# Tuning a minibinder against ribosomal protein bL28

The target was large ribosomal subunit protein bL28.

Target sequence: MSRVCDITGQGKSFGNKVSHSNRKTKRTYLVNLHNVTLLSDILNRKFKFKVSSRTLRTIDYKGGFDLYLLNTSSRKLTDKAQKIKKLVKNAVAKGVKVSL

Starting binder sequence: SPEGYVDRLLKRIRAAPELYRQIVKDGDLEAFKEGAREALPDASPEDVDFYARAIFIDMAMRLKREQ

Co-folded model of the target and the binder:
């Protein structure tokens, strides 16, 4: 099942808390997933991901994909996203050349 | 925590966007780092250097794409 965010691993969850009304609620939290291409300016690479709307808004607010990764604890990232974060960190540490 | 450093640096940049855009256009990483030191007085010199460079690079590459 690939109904989870490729970056955070957040997705639809079953088996959450029972309602206080003792009524079974079949409502599930649907995670809106979008197929997007995310640009890493630091790596000069594009990555195709299935990403939740919430995560996309967070990425935009945090100043883009690279800065989002650097600003996010590795514990909150999928293995896929952690690998990219490590690449970004290494590129910054090595002093990526930028020509304007 | 390092997770908050980017947020504090971005807040500073967003308060003076034309200043920081010009610093980046000039390639003046040291002026950029001075602002980062002021924004992150509790951070290690290594962290200030790292996060300032990361944001500087991101802005420079974004400017290059706009040209």

Every binding outcome here came from assessing a predicted interface, so both structures and outcomes were computed, not measured.

## 1. Asp7Ala/Ile57Val

With Asp7Ala/Ile57Val, predicted affinity fell below that of the starting design, which remained the template, the best design so far. In binder helix 1, Asp7 had formed a salt bridge with target Lys62 and a hydrogen bond with target Asn71, neither of which alanine's methyl group could make. In helix 4, the shorter Val57 rested on target Val96 instead of Ile42 and Val98. Either change could have been responsible.

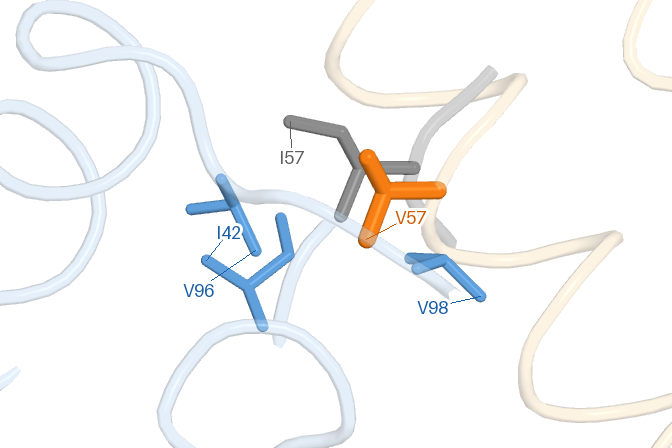
Binder Ile57Val, with the old side chain in gray, the new one in orange, and target Ile42, Val96 and Val98 in blue. Each close-up shows one of several predicted models, with close polar atoms joined by dashes; the text goes by what most predictions agree on, which may be fewer bonds.

## 2. Glu3Arg/Lys25Ala/Arg62Gln

Glu3Arg/Lys25Ala/Arg62Gln scored far below the template. The binder's loop residue Glu3 had lain against target Asn71 and bonded to the Ser73 backbone, while binder Arg62 had bonded to the backbone of target Gly63. Binder Lys25 had only grazed target Leu100. The candidate could not be placed reliably on the target, leaving its contacts unknown.

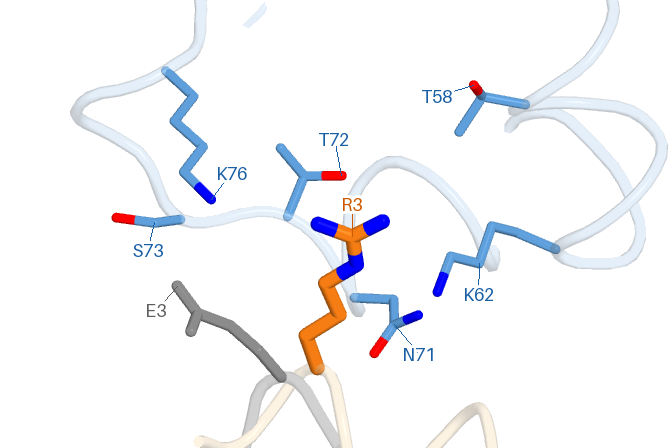
Binder Glu3Arg, overlaid on the template's pose, near target Asn71, Ser73 and Lys76.

## 3. Glu3Arg/Phe50Ile

Glu3Arg/Phe50Ile was expected to reduce affinity sharply, and it yielded no dependable binding pose. In helix 4, Phe50 had nestled against target Leu70, Lys89 and Val92, a patch that the smaller, branched isoleucine may not have spanned. Reversing the charge at binder position 3 could also have contributed.

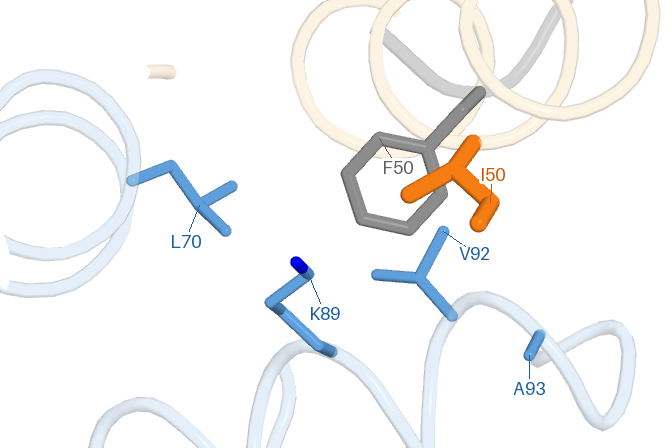
Binder Phe50Ile beside target Leu70, Lys89, Val92 and Ala93.

## 4. Asp7Ser/Ala60Ile

Asp7Ser/Ala60Ile left predicted affinity about the same and was not kept. Ser7 gave up the salt bridge but hydrogen-bonded to target Lys62 and Asn71. Ile60 extended alanine's contact with target Val98 to Ser99, whose backbone also gained a bond from binder Lys64. Either serine was an adequate substitute, or gains at one site offset losses at the other.

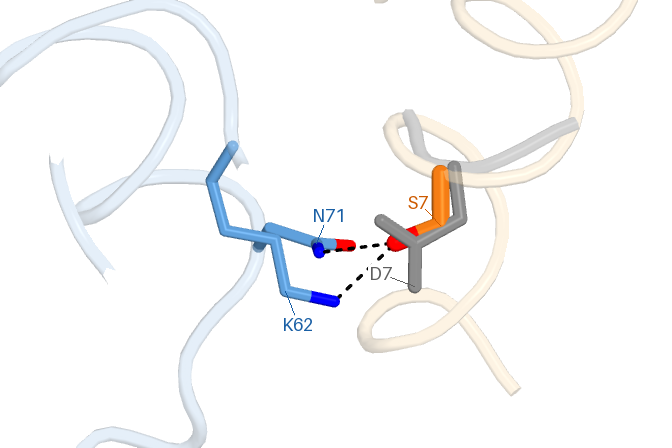
Binder Asp7Ser with target Lys62 and Asn71.

## 5. Val6Glu/Leu10Tyr

Predicted affinity fell steeply with Val6Glu/Leu10Tyr, and no trustworthy complex emerged. In helix 1, Val6 had leaned on target Asn71, and Leu10 on target Lys62 and Leu67. A charge and a bulky ring may have fitted poorly where these aliphatic side chains had sat, though their effects could not be separated.

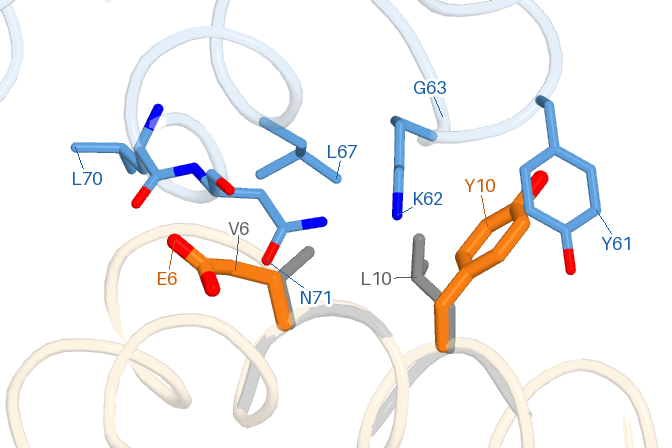
Binder Val6Glu/Leu10Tyr, overlaid on the template's pose, near target Lys62, Leu67 and Asn71.

## 6. Glu3Ile/Asp7Leu

Glu3Ile/Asp7Leu scored roughly level with the template, which stayed in place. Ile3 lost the backbone bond to target Ser73 and lay against Asn71 and Thr72. Leu7 traded aspartate's polar bonds for packing against target Tyr61 and Lys62. Nonpolar contact apparently could stand in for polar bonds here, without any net gain.

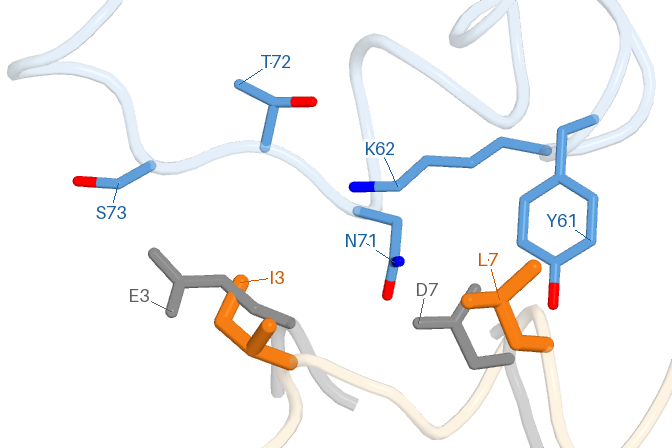
Binder Glu3Ile/Asp7Leu among target Tyr61, Lys62, Asn71, Thr72 and Ser73.

## 7. Val6Ile/Arg53Lys

Val6Ile/Arg53Lys was expected to enhance affinity and became the template. With one more carbon than valine, Ile6 reached target Leu70 as well as Asn71. In helix 4, Lys53 preserved arginine's hydrogen bond to the target Val92 backbone and also packed against that residue. Both conservative mutations added packing while keeping an existing contact, which plausibly explained their joint benefit.

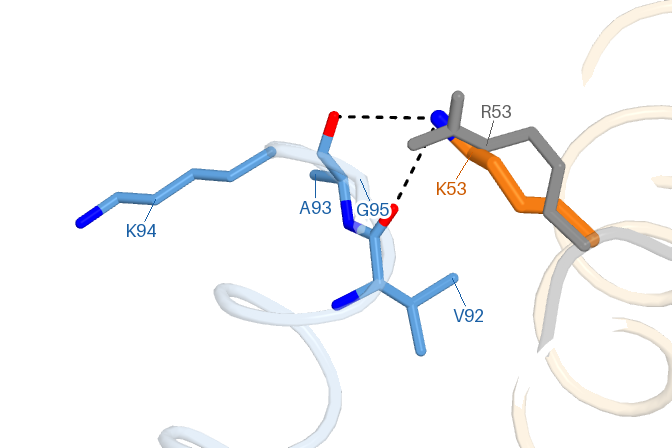
Binder Arg53Lys beside target Val92, Ala93, Lys94 and Gly95.

## 8. Ile6Val/Ile57Pro

Ile6Val/Ile57Pro scored far below the new template, with no reliable placement on the target. Val6 undid the extension that had reached target Leu70, but the starting design had docked with valine there. Proline was therefore the likelier culprit: it replaced an isoleucine touching target Ile42 and Val96 and, lacking a backbone amide hydrogen, could have disrupted helix 4.

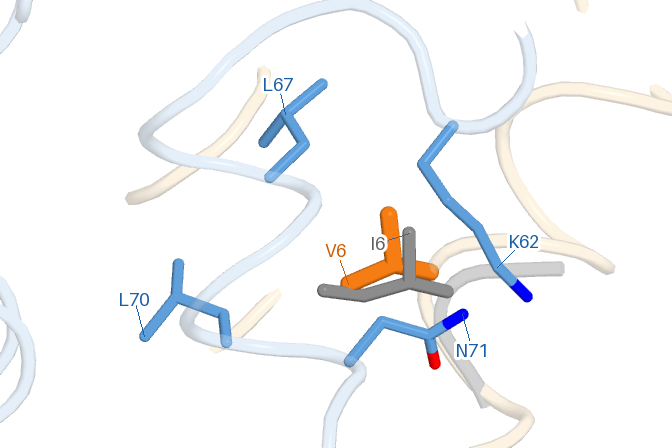
Binder Ile6Val near target Lys62, Leu67, Leu70 and Asn71.

## 9. Met61Lys/Arg62Lys

With Met61Lys/Arg62Lys, predicted affinity rose, and both helix 4 mutations were carried forward. Binder Lys61 retained methionine's packing against target Asp41 and Val98 and added a hydrogen bond to the Asp41 backbone. Binder Lys62 maintained arginine's bond to the target Gly63 backbone. A slender chain with a positive tip may have suited the acidic Asp41 region, although neither mutation was tested alone.

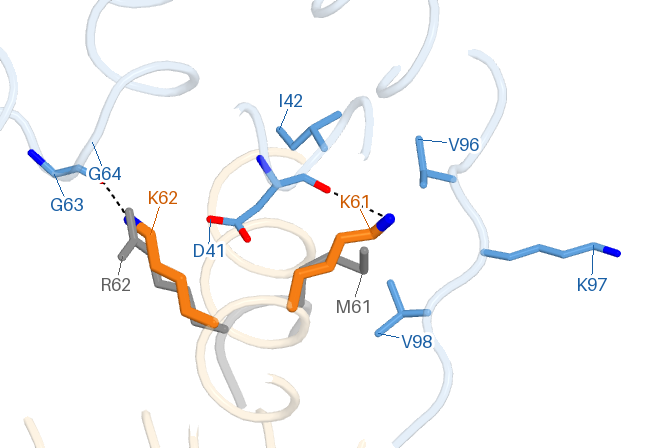
Binder Met61Lys/Arg62Lys with target residues including Asp41, Gly63 and Val98.

## 10. Asp7His/Lys61Tyr/Lys62Ser

Asp7His/Lys61Tyr/Lys62Ser was expected to reduce affinity greatly. His7 lost aspartate's bonds to target Lys62 and Asn71. Binder Tyr61 still touched target Asp41 but gave up the backbone bond and the Val98 contact, and binder Ser62 seemed too short to reach target Gly63. Elsewhere, binder Glu3 lost the salt bridge it made with target Lys76 in this template, and binder Leu10 left target Lys62. No single cause stood out.

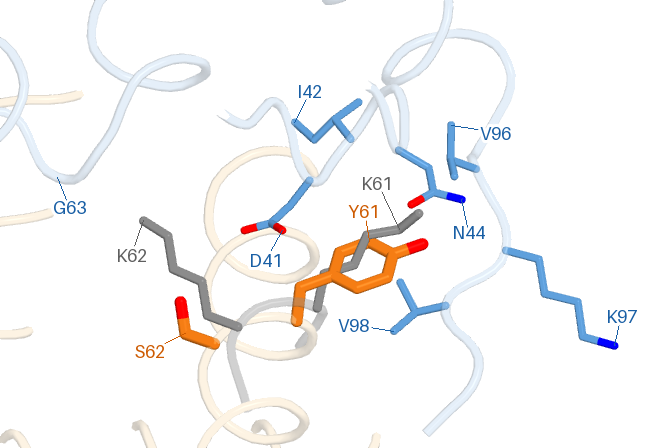
Binder Lys61Tyr/Lys62Ser near target Asp41, Gly63 and Val98.

## 11. Asp58His/Arg65Lys

Asp58His/Arg65Lys brought a large fall in predicted affinity. Binder Asp58 had sat near the like charges of target Asp41 and Asp66. Histidine removed that apparent conflict, kept the contact with target Leu67 and bonded to the Gly63 backbone. However, binder Lys62 lost its own bond to Gly63, and binder Leu10 parted from target Lys62. Lys65 kept arginine's salt bridge to target Asp41 but not its packing against Leu39. These losses may have outweighed any electrostatic relief.

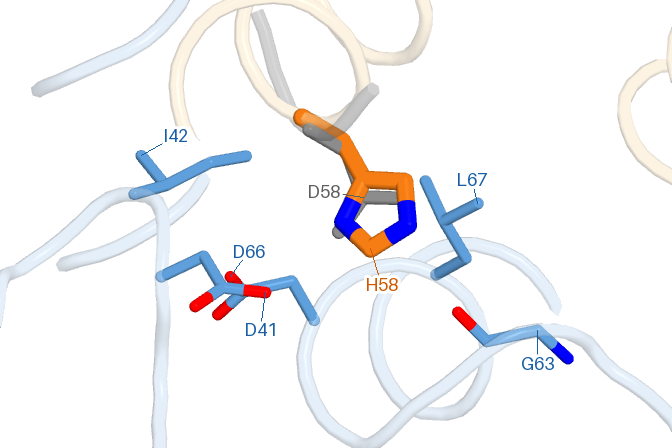
Binder Asp58His among target Asp41, Gly63, Asp66 and Leu67.

## 12. Leu10Trp/Lys61Trp

The Leu10Trp/Lys61Trp candidate scored far below the template. Trp10 exchanged packing against target Lys62 for a bond to its backbone and contacts with Gly63 and Leu67. Trp61 reproduced lysine's contacts with target Asp41 and Val98, while binder Glu3 lost its bridge to target Lys76. The contacts did not explain so large a drop; ring bulk or the missing positive charge may have mattered.

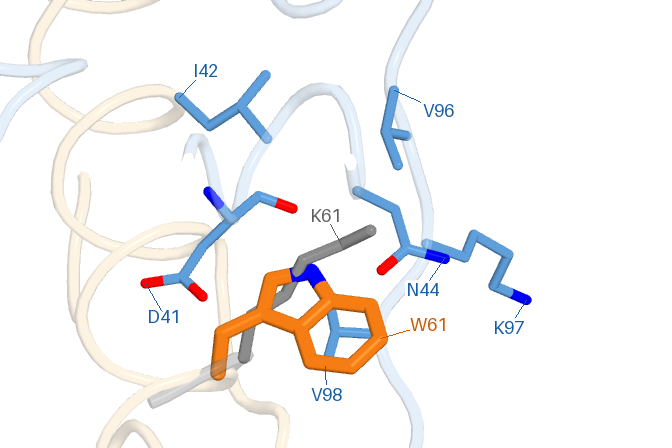
Binder Lys61Trp beside target Asp41, Ile42 and Val98.

## 13. Arg14Glu/Phe50Leu

Predicted affinity fell sharply for Arg14Glu/Phe50Leu. In helix 1, Arg14 had donated a hydrogen bond to the target Tyr61 backbone, a role glutamate could not fill. Leu50 held on to target Val92 but lost Leu70 and Lys89. Binder Tyr51 picked up contact with target Leu70, apparently too little to compensate.

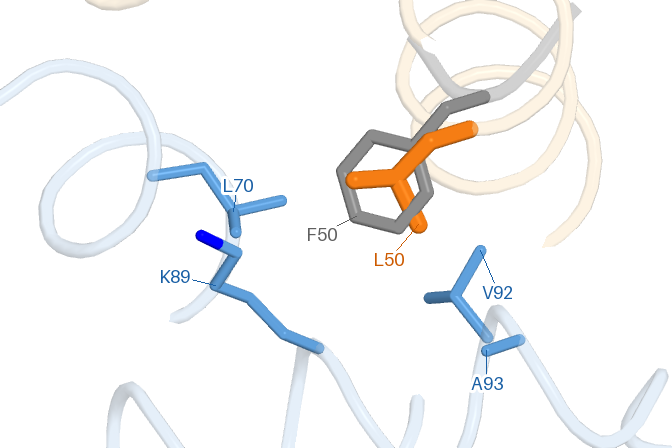
Binder Phe50Leu facing target Leu70, Lys89, Val92 and Ala93.

## 14. Arg14Lys/Phe50Met/Lys61His

Arg14Lys/Phe50Met/Lys61His was expected to reduce affinity by a wide margin. Despite keeping the charge, Lys14 lost the bond to target Tyr61, suggesting that arginine's reach or geometry mattered for that contact. Met50 left target Leu70 and merely brushed Lys89 and Val92. His61 kept the backbone bond to target Asp41 but no longer met Val98. All three sites had thinner contacts, and any could have contributed.

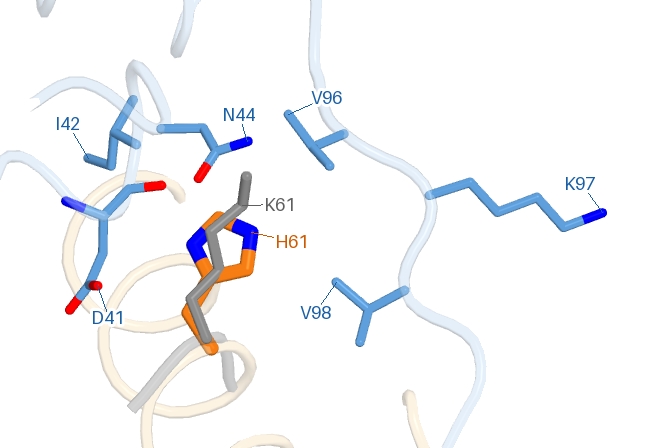
Binder Lys61His near target Asp41, Ile42 and Val98.

## 15. Glu3Tyr/Tyr51Ile

Glu3Tyr/Tyr51Ile made little difference to predicted affinity and was not adopted. Tyr3 swapped the salt bridge to target Lys76 for packing along Leu70 through Ser73, while Ile51 lost tyrosine's faint touch on target Leu70. Binder Lys53 gained a bond to the target Ala93 backbone. Binder Leu10 again left target Lys62, which suggested that this loss alone did not account for the earlier steep falls.

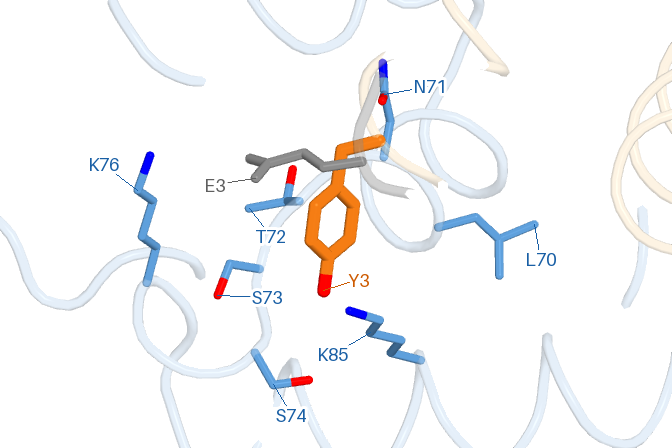
Binder Glu3Tyr alongside target Leu70, Asn71, Thr72, Ser73 and Lys76.

## 16. Glu3Asn/Leu19Glu/Lys64Ala

Glu3Asn/Leu19Glu/Lys64Ala scored above the template and replaced it. Asn3 gave up the bridge to target Lys76 and found no lasting partner, and position 19 in helix 2 had none before or after. Ala64 only skimmed target Val98 through Leu100, where lysine had packed against Ser99. Binder Lys53 gained the bond to the target Ala93 backbone, but candidate 15 had gained it too without improving. The contacts left this rise largely unexplained.

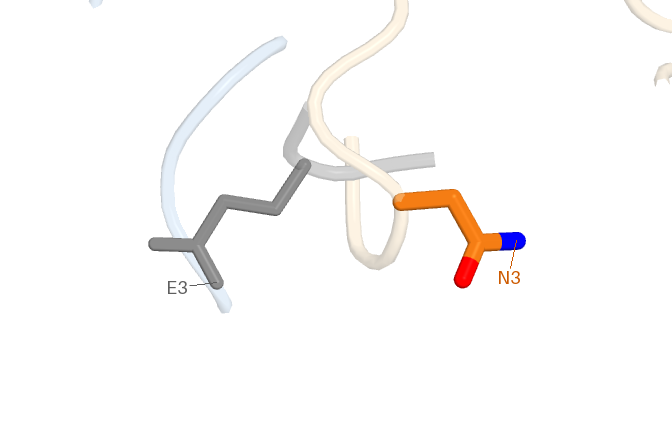
Binder Glu3Asn, with the old binder overlaid on the new pose and no target residue near enough to draw.

## 17. Tyr20Phe/Phe50Leu/Asp58Arg

With Tyr20Phe/Phe50Leu/Asp58Arg, predicted affinity fell steeply. Binder position 20 had no stable target contact either way. Arg58 turned a like-charge pairing into a salt bridge with target Asp41 and bonded to the Gly63 backbone, and binder Ile57 gained contact with target Ile42. Yet Leu50 lost target Leu70, binder Lys53 lost its bonds to target Val92 and Ala93, and binder Ala54 left target Val92. The smaller residue at 50, the larger one at 58, or both may have unseated this stretch of helix 4.

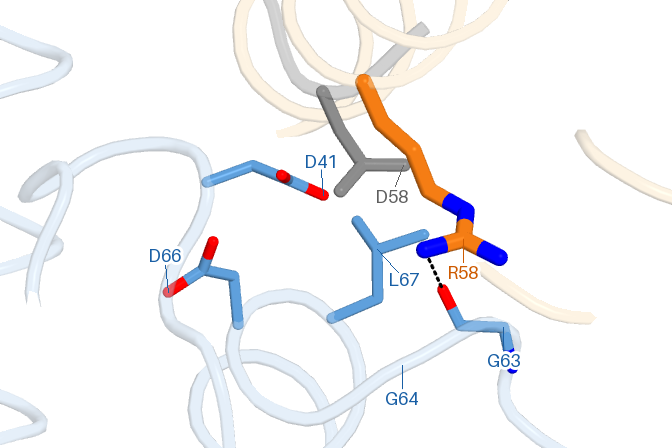
Binder Asp58Arg among target Asp41, Gly63, Asp66 and Leu67.

## The final design

Candidate 16 was the best overall, with a confidently modelled interface and predicted affinity far above the start. It carried Glu3Asn/Val6Ile/Leu19Glu/Arg53Lys/Met61Lys/Arg62Lys/Lys64Ala.

Final binder sequence: SPNGYIDRLLKRIRAAPEEYRQIVKDGDLEAFKEGAREALPDASPEDVDFYAKAIFIDMAKKLAREQ

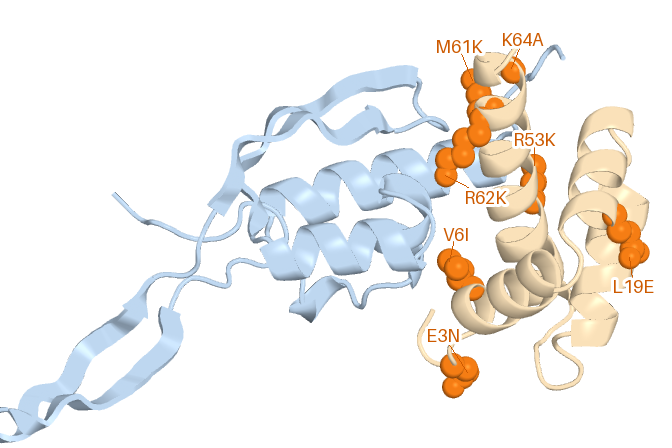
The final complex, with the target in pale blue, the binder in pale orange and side chains that differ from the start as orange spheres.

## What bL28 wants from a binder

Binder helices 1 and 4 carried most of the interface; because mutations always came in groups, the preferences at each position were inferred. In helix 4, the predictions favored a phenylalanine ring at position 50 spanning target Leu70, Lys89 and Val92. Small or aliphatic residues at 54, 55, 57 and 60 met target Val92, Leu67, Val96 and Val98, respectively. Long, positive side chains completed this face: binder Lys53 bonded to the backbone of target Val92 and Ala93, binder Lys62 bonded to that of target Gly63, and binder Lys61 and Arg65 engaged target Asp41.

In helix 1, the predictions favored aliphatic Ile6 against target Leu70 and Asn71, Leu10 against target Lys62, and Arg14 reaching the target Tyr61 backbone. Binder positions 3 and 7 were more forgiving, each accepting polar or nonpolar residues in some combinations.

The predictions disfavored candidates that replaced binder Phe50 or Arg14, put rings at 10 or 61, or shortened position 62 to a neutral residue. Arginine at 3, glutamate at 6 and proline at 57 likewise appeared only in steep falls. So did replacements of binder Asp58, despite its acidic neighbours on the target. Overall, they favored modest changes that preserved the hydrophobic packing and the bonds from helices 1 and 4 to the target's backbone.